# Substitutions in a nanobody against a Legionella transglutaminase-like domain

The target was a transglutaminase-like domain-containing protein from Legionella oakridgensis.

Target sequence: MLLNIQYIKSPILSAFYTIYHVPNKNIGHGDIVWARKQIGFFNKDYSNLAHRVMNTKMTRTGQCGEFADLIAYNLKHIAGLPQGTVISKCFVDFMNGSNHAFVKIELPINYLWEHINSRVLFVDGWISKIDNDIYPMDELNFIDFENDIVSSSIYEEESMMLFLASLNGGNPPVLQYEFTEEVYNDGDELCQAMEQFSMNGFNPA

Starting nanobody, numbered sequentially along the chain: QVQLVESGGGLVQPGRSLRLSCAASGYISPNGPAAWYRQAPGKQRELVASILGDDFINYADSVKGRFTISRDNGKNTVYLQMNSLKPEDTAVYYCNVKVGRYWGQGTQVTVSS

Predicted starting complex, target first:
């Protein structure tokens, strides 16, 4: 089956509009240290994705990790992706001690992304935010703006690896996984019952 | 749409300097990624330098300490200052922005006696 990238447009745009402040790129006036400390008021378990997402929505402040959290959450809960789609928060460590976080989407075995001939896409909302932080003032085309946000967020595997290598002196960094989530349809009781039995990697508080 | 035009290449003697320019004709974020790549005859295109924002800069090992990437957002231009040029720096140099989406046509740099 062929899946159009329009399925992930709303999750991407929602993350872009939710995070208004990107302090490490001087977008907005947020304080990332202050913003991250707010999670302590909700839960001691910082590993809870839903709590991190709520905190980001309240503070509207984030860097690559917060974009990846929010996009992974949105992909699971609002994209309507096929059951069995695997959504991962990925990261790499660069030789200079910095890091970068983003999302990987892997469709079920019998699906491909339309026009890509792959089950796998990468999504990077942080790079899209900094590429589109100021849309040209002399253009009034909101459809083009949102299309630029979406296209700037989506990468085929080869393109993503090339980009990461460019940030690492030309050396491809090692892909690491912070978490992996599987999409389940919850539109009927059987699907909901199976989802309850199958929830091993996601634990909302 | 963004069009990129590289300039500043040429034939120079070893040990000399060149400054490459990459002028953009459309919107480029002052915080977004930009890079210089090069391709020598019979070789794969390789990273030379990259810049992301104003403080995340990377160089290939072969050019560290000799080359400097920078940008002037007021001129919508990315630069590569190439000092202490060597014959092995001979290549076509390409500018790239928006994570590989926009490429220039390239500018030839030839370093020879």
């Amino acid at each position: 089956m062929l899946l159009n990238i329009q399925y992930i447009k709303s999750p991407i745009l929602s993350a872009f509009y939710t995070i208004y402040h990107v302090p490490n790129k001087n977008i907005g006036h947020g304080d990332i240290v202050w913003a991250r400390k707010q999670i302590g008021f909700f839960n001691k378990d910082y590993s809870n994705l839903a709590h991190r997402v709520m905190n980001t929505k309240m503070t509207r402040t984030g860097q690559c990790g917060e974009f990846a959290d929010l996009i992974a959450y949105n992909l699971k809960h609002i994209a309507g992706l096929p059951q069995g789609t695997v959504i991962s928060k990925c990261f790499v460590d660069f030789m200079n001690g910095s890091n970068h976080a983003f999302v990987k989407i892997e469709l079920p075995i019998n699906y491909l992304w339309e026009h890509i001939n792959s089950r796998v896409l990468f999504v990077d909302g942080w790079i899209s935010k900094i590429d589109n932080d100021i849309y040209p003032m002399d253009e009034l085309n909101f459809i083009d703006f949102e299309n630029d946000i979406v296209s700037s967020s989506i990468y085929e595997e080869e393109s993503m690896m090339l980009f990461l290598a460019s940030l690492n002196g030309g050396n491809p960094p090692v892909l690491q996984y912070e978490f992996t989530e599987e999409v389940y349809n919850d539109g009927d009781e059987l699907c909901q019952a199976m989802e309850q039995f199958s929830m091993n990697g996601f634990n909302p508080a | 749409q963004v069009q990129l035009v590289e300039s500043g290449g040429g034939l120079v003697q070893p040990g000399r300097s060149l400054r490459l320019s990459c002028a953009a004709s459309g919107y480029i974020s002052p915080n977004g990624p930009a890079a210089w790549y090069r391709q020598a005859p019979g070789k794969q295109r390789e990273l030379v330098a990259s810049i992301l924002g104003d403080d995340f800069i990377n160089y290939a090992d072969s050019v560290k300490g000799r080359f400097t990437i920078s940008r002037d957002n007021g001129k919508n231009t990315v630069y590569l200052q190439m000092n202490s040029l060597k014959p092995e720096d001979t290549a076509v140099y390409y500018c790239n922005v928006k994570v590989g989406r926009y490429w220039g046509q390239g500018t030839q740099v030839t370093v020879s006696s």

Every structure and every verdict on binding here came from computation, not from measurement.

## P33H and V99P

In the starting nanobody, which served as the first reference, P33 in CDR1 packed against the target's I127 and F163. V99 in CDR3 lay against target Y155 and F163.

The variant was a better predicted binder and became the reference. H33 kept the F163 contact and hydrogen-bonded to target S166 and, through its backbone, to D131. P99 touched all of I127, Y155 and F163, while binder K98 gained a hydrogen bond to target N132. Unlike proline, histidine has a backbone NH to donate, which may have helped, but neither substitution was tested alone.

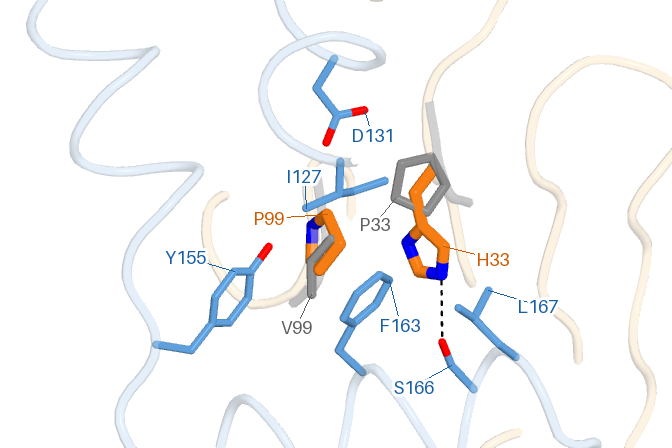
P33H and V99P near target I127, D131, Y155, F163 and S166, with old side chains in gray, new ones in orange and target residues in blue. The close-ups each come from a single predicted structure, whose polar contacts are dashed; the text goes by what most predictions agree on, which may be fewer bonds.

## S29N and P99L

S29 in CDR1 sat against target D131 and hydrogen-bonded to D133 and the backbone of I130. Binder P99 covered the target's I127, Y155 and F163.

This pair was predicted to be severely damaging. The nanobody could no longer be placed reliably, so there were no new contacts to interpret. Asparagine may have been too long for serine's hydrogen-bond geometry, though the leucine could also have contributed.

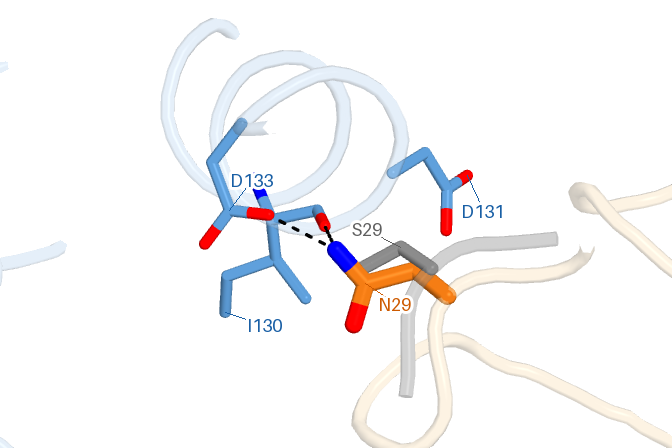
S29N beside target I130, D131 and D133.

## Y27E and P30F

Both positions lay in CDR1, where Y27 rested on target I134 and P30 had no lasting contact with the target.

The result was a poorer predicted binder. Neither new residue engaged the target consistently, and neighboring S29 lost its contacts with target I130, D131 and D133. A plausible reading is that glutamate was a poor replacement for an aromatic ring near these two aspartates. Removing the proline may also have loosened the loop.

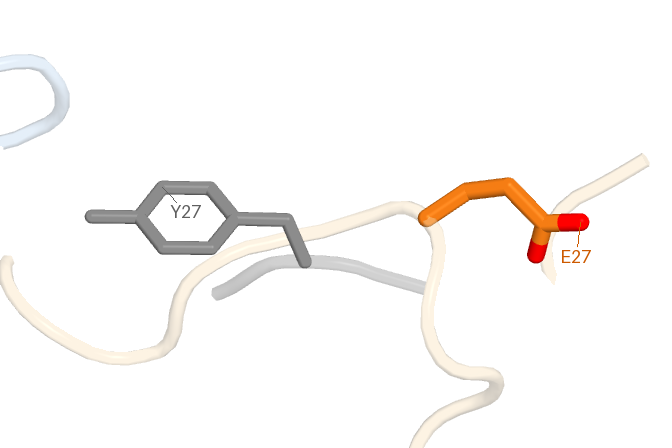
Y27E, with the old binder laid onto the new pose and no target residue close enough to draw.

## P99V and R101K

In CDR3, P99 returned to the starting valine. R101, in the same loop, had touched and hydrogen-bonded to target S151.

Together the substitutions were predicted to be tolerated, with no clear gain or loss, and the reference was kept. V99 reached the same three target residues as proline: I127, Y155 and F163. K101 packed against target S152 and Y155 and bonded to the backbones of S151 and I154. Both exchanges preserved the general chemistry, one compact and nonpolar, the other long and basic, which probably explains the small effect.

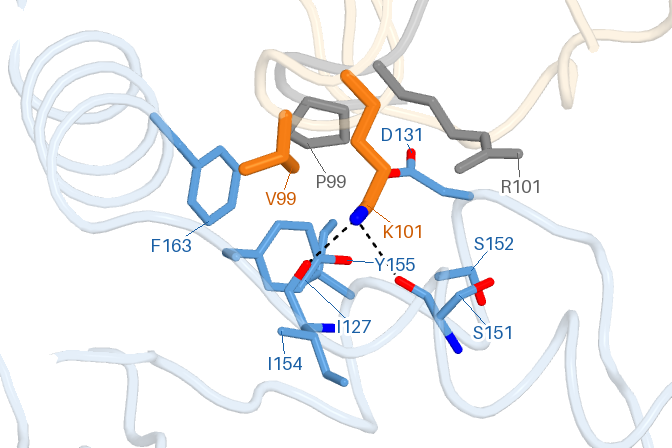
P99V and R101K among target I127, S151, S152, I154, Y155 and F163.

## F56Y and P99K

F56 in CDR2 leaned on target L167, and binder P99 occupied the hydrophobic patch formed by target I127, Y155 and F163.

A far poorer predicted binder emerged. Y56 kept its L167 contact and added hydrogen bonds to target N96, S98 and the L167 backbone. K99 bonded to the backbones of target S151 and I154 and touched S152 and Y155, but it left I127 and F163. The new hydrogen bonds probably could not make up for that lost nonpolar packing, although the tyrosine's role was not isolated.

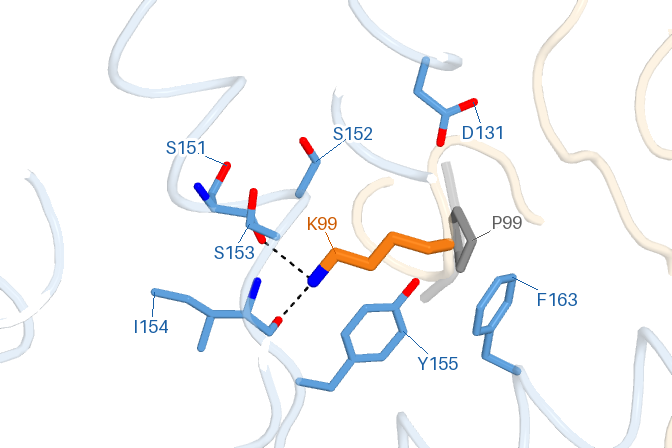
P99K with target S151, S152, I154, Y155 and F163.

## S50L and Y59K

Within CDR2, S50 sat against target S166 and hydrogen-bonded to its backbone. Y59 only grazed target G169.

The substitutions were predicted to be highly damaging, and the model found no dependable binding arrangement. Since serine already lay close to the target's main chain, crowding by leucine is the likelier explanation. An effect of the lysine could not be excluded.

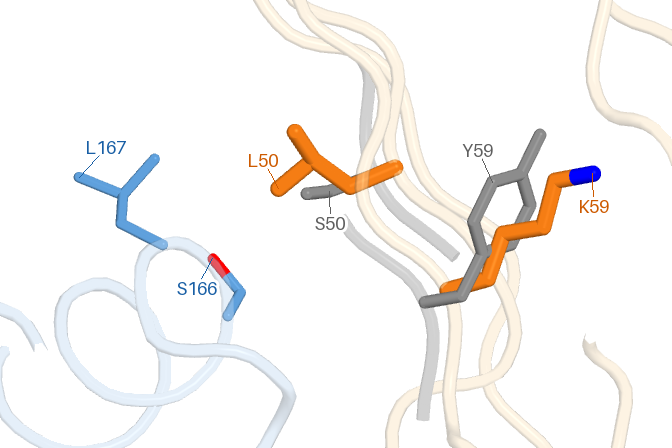
S50L and Y59K, shown with target S166 and L167.

## N31M and H33R

N31 in CDR1 made only glancing contact with target I130 and D133. Binder H33 packed against target F163 and hydrogen-bonded to S166 and D131.

This variant was a much poorer predicted binder. M31 merely brushed target N26 and I130. R33 retained the F163 and S166 contacts but not the backbone bond to D131, and binder S29 lost its bond to target D133. A long, charged side chain may have suited the F163 surface less well than a ring, though these modest contact changes did not fully explain so large a drop.

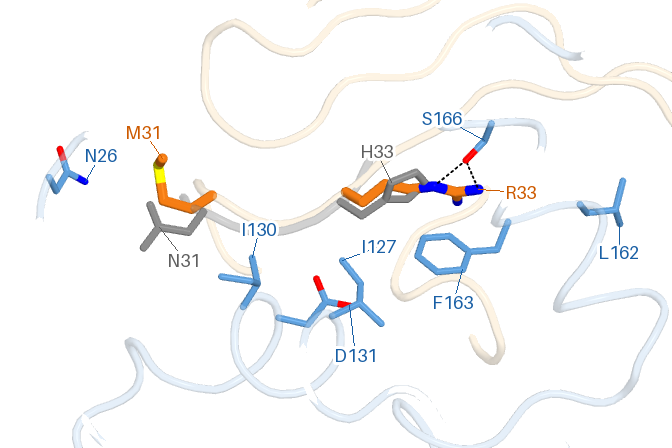
H33R and N31M near target N26, I130, D131, F163 and S166.

## F56M and K98R

Binder F56 packed against target L167. K98 in CDR3 lay along target D131 and hydrogen-bonded to N132.

The pair was predicted to be roughly neutral and was not carried forward. M56 gave up L167 and barely reached the target's S98, suggesting that a ring at this position was dispensable. Binder R98 kept lysine's contacts and added a bond to the backbone of target D131, while H33 lost its own bond to that residue. Small gains and losses may have canceled.

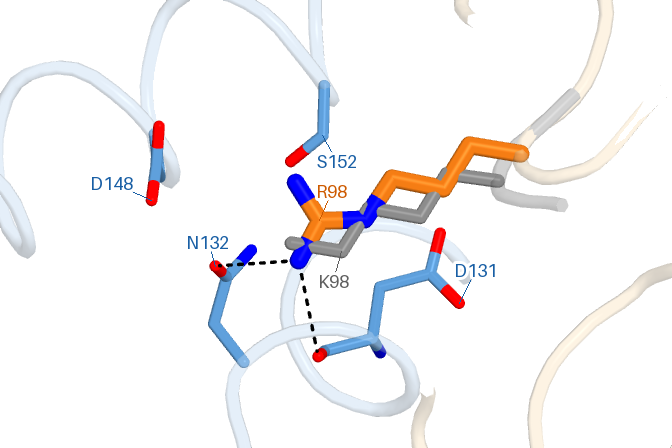
K98R with target D131, N132, D148 and S152.

## L52V and K98L

L52 in CDR2 rested against the target's W126, while binder K98 engaged target D131 and N132.

Heavy damage to binding was predicted. V52 touched target K25 instead of W126, and L98 packed against target D131 and S152 without bonding to N132. Valine was probably too short to reach the tryptophan, and leucine offered neither charge nor a side-chain donor to a polar, acidic site. Either loss could have dominated.

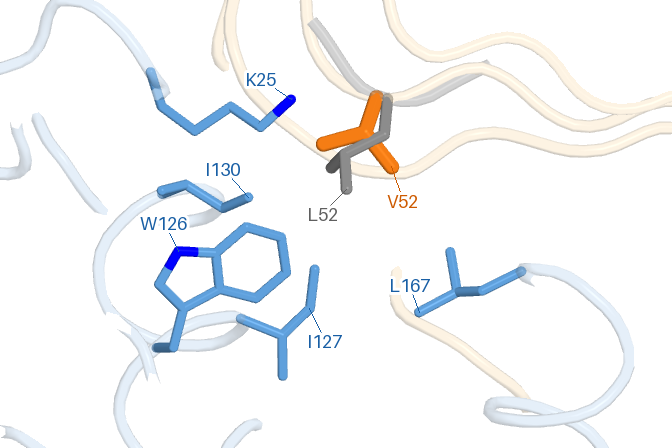
L52V amid target K25, W126, I127, I130 and L167.

## N31V and N58F

Binder N31 lay at the fringe of target I130 and D133, and N58 in CDR2 packed against target L167.

The variant fell behind the reference as a predicted binder. V31 stayed peripheral, near target K25 and I130. F58 spread over target S166, G169 and G170, while the binder's framework residue L47 lost its contacts with both glycines. The large ring may thus have displaced existing packing instead of adding to it.

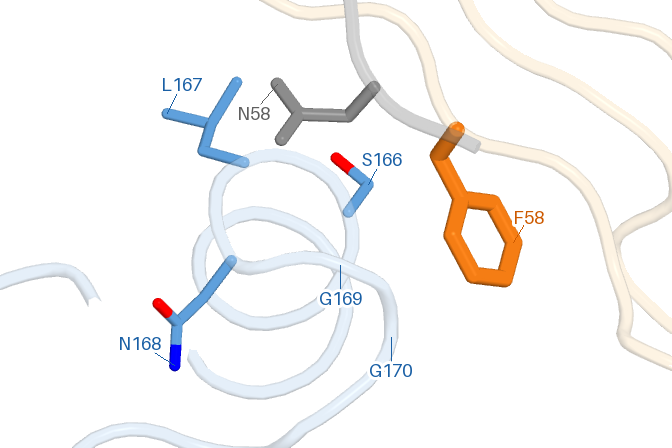
N58F beside the target segment from S166 to G170.

## G32D and S50N

G32 in CDR1 lightly touched target I130 and D131. Binder S50 was hydrogen-bonded to the backbone of target S166.

These substitutions were predicted to be very damaging, leaving no trustworthy model of the complex. Aspartate may have been repelled by target D131, or may have strained a loop that needed glycine's flexibility. Asparagine, like leucine earlier, may have been too large for position 50.

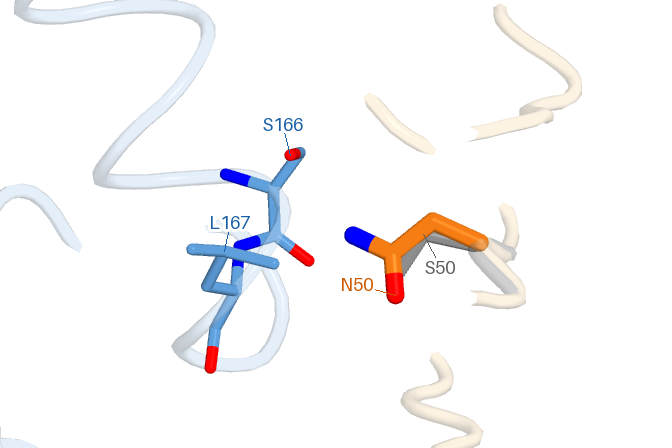
S50N near target S166 and L167, with the variant laid onto the earlier design's pose.

## N31G and S50G

Here two binder side chains were removed: that of N31, which skimmed target I130 and D133, and that of S50, which contacted target S166.

Both losses together were predicted to be tolerated, and the reference stayed as it was. G31 just reached target I130, and G50 just reached S166 without a hydrogen bond. That bond therefore seemed inessential. Taken with the leucine and asparagine variants, this suggested that small size mattered most at position 50.

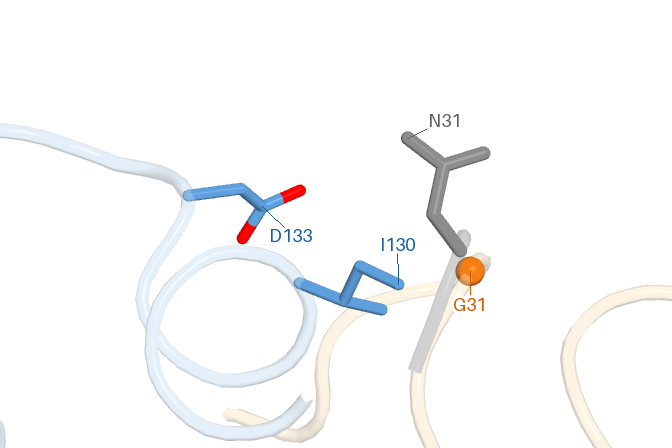
N31G next to target I130 and D133.

## P99L and Y102A

In CDR3, P99 packed against target I127, Y155 and F163, whereas Y102 had only a marginal contact with target D148.

The outcome was a poorer predicted binder. L99 kept all three hydrophobic partners and A102 made no steady contact, but binder K98 lost its hold on target D131 and N132. Either the bulkier leucine or the missing tyrosine may have shifted the loop. Because P99L was compatible with a defined pose here, S29N became the stronger suspect in the earlier S29N and P99L variant.

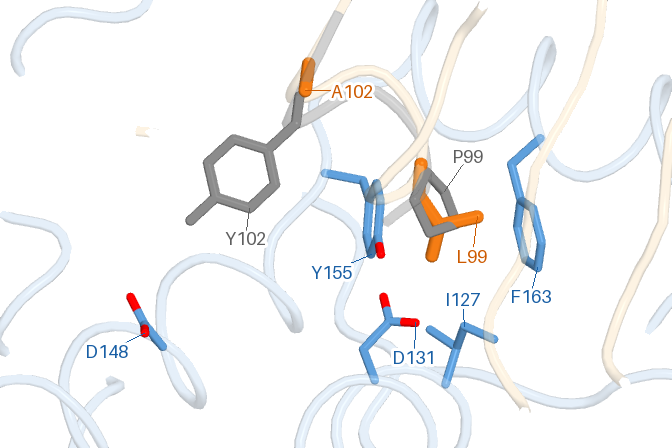
P99L and Y102A with target I127, D131, D148, Y155 and F163.

## H33F and K98R

Binder H33 touched target F163 and hydrogen-bonded to S166 and, by its backbone, to D131. Binder K98 contacted target D131 and N132.

This combination was predicted to be advantageous and became the new reference. F33 kept the backbone bond to D131 and traded the S166 hydrogen bond for packing across target F163, S166 and L167. R98 again added a bond to the backbone of target D131. K98R had brought no net gain alongside F56M, so the broader nonpolar contact of phenylalanine was the likelier source of improvement, though it was never tested alone.

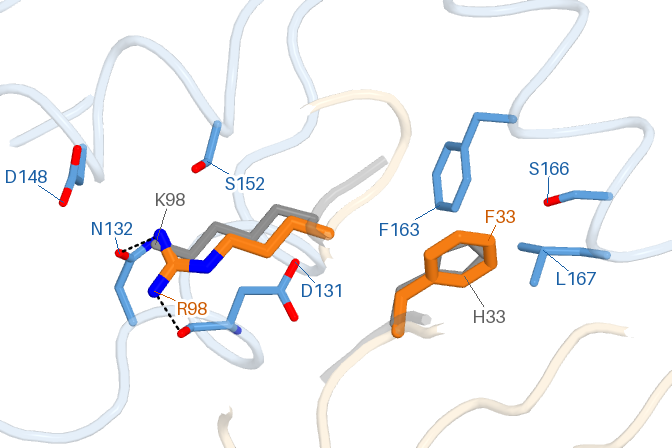
H33F and K98R among target D131, N132, F163, S166 and L167.

## Y27W and G32T

In CDR1 of the new reference, Y27 hydrogen-bonded to target D133 and packed against D133 and I134. G32 lay at the edge of target I130 and D131.

The variant was predicted to bind far more poorly and was dropped. W27 stretched along target I134, Y135 and P136, and T32 bonded to target D131. However, neither position 27 nor S29 now bonded to target D133, and binder F33 and N58 lost their packing and hydrogen bond, respectively, with target L167. The extra bulk may have shifted CDR1 and, with it, the wider interface.

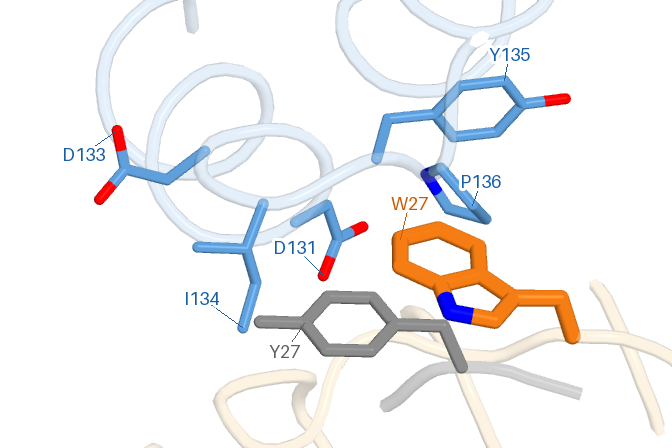
Y27W with target D131, D133, I134, Y135 and P136.

## The final design

The best design came from the H33F and K98R variant and differed from the start by P33F, K98R and V99P. It was a far better predicted binder than the starting nanobody, with a confidently modelled interface.

Final sequence: QVQLVESGGGLVQPGRSLRLSCAASGYISPNGFAAWYRQAPGKQRELVASILGDDFINYADSVKGRFTISRDNGKNTVYLQMNSLKPEDTAVYYCNVRPGRYWGQGTQVTVSS

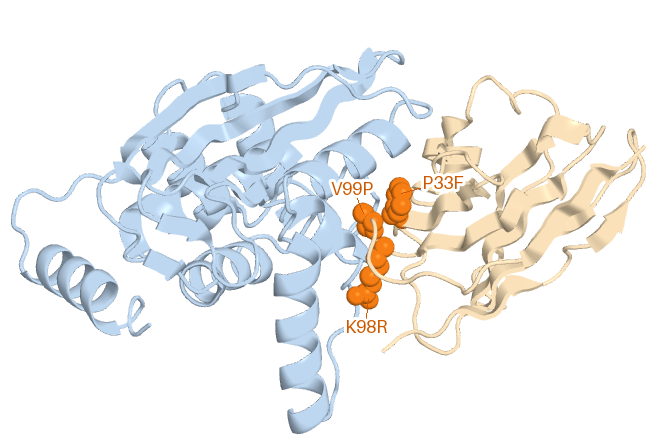
The whole final complex, with the target in pale blue, the binder in pale orange and side chains that differ from the start as orange spheres.

## What the predictions favor against this target

The predictions favored nonpolar cover for the target's I127, Y155, F163 and L167. This came from an uncharged ring at binder position 33, with phenylalanine in the best design, and a compact proline or valine at 99. Binder L52 packed against target W126, while L47 and N58 met the stretch from target S166 to G170.

Along the target's D131, N132 and D133, the models favored hydrogen-bond donors: tyrosine at binder position 27, serine at 29, and arginine or lysine at 98. A basic residue also suited binder position 101, near target D148 and S151.

The choices to avoid were anything larger than serine at binder position 50, any side chain at 32, long basic residues at 33 or 99, and a bulky ring at 58. Variants that lost the bonds to target D133 or N132 also fared poorly. Since all substitutions came in pairs, these preferences remain inferences about predicted binding.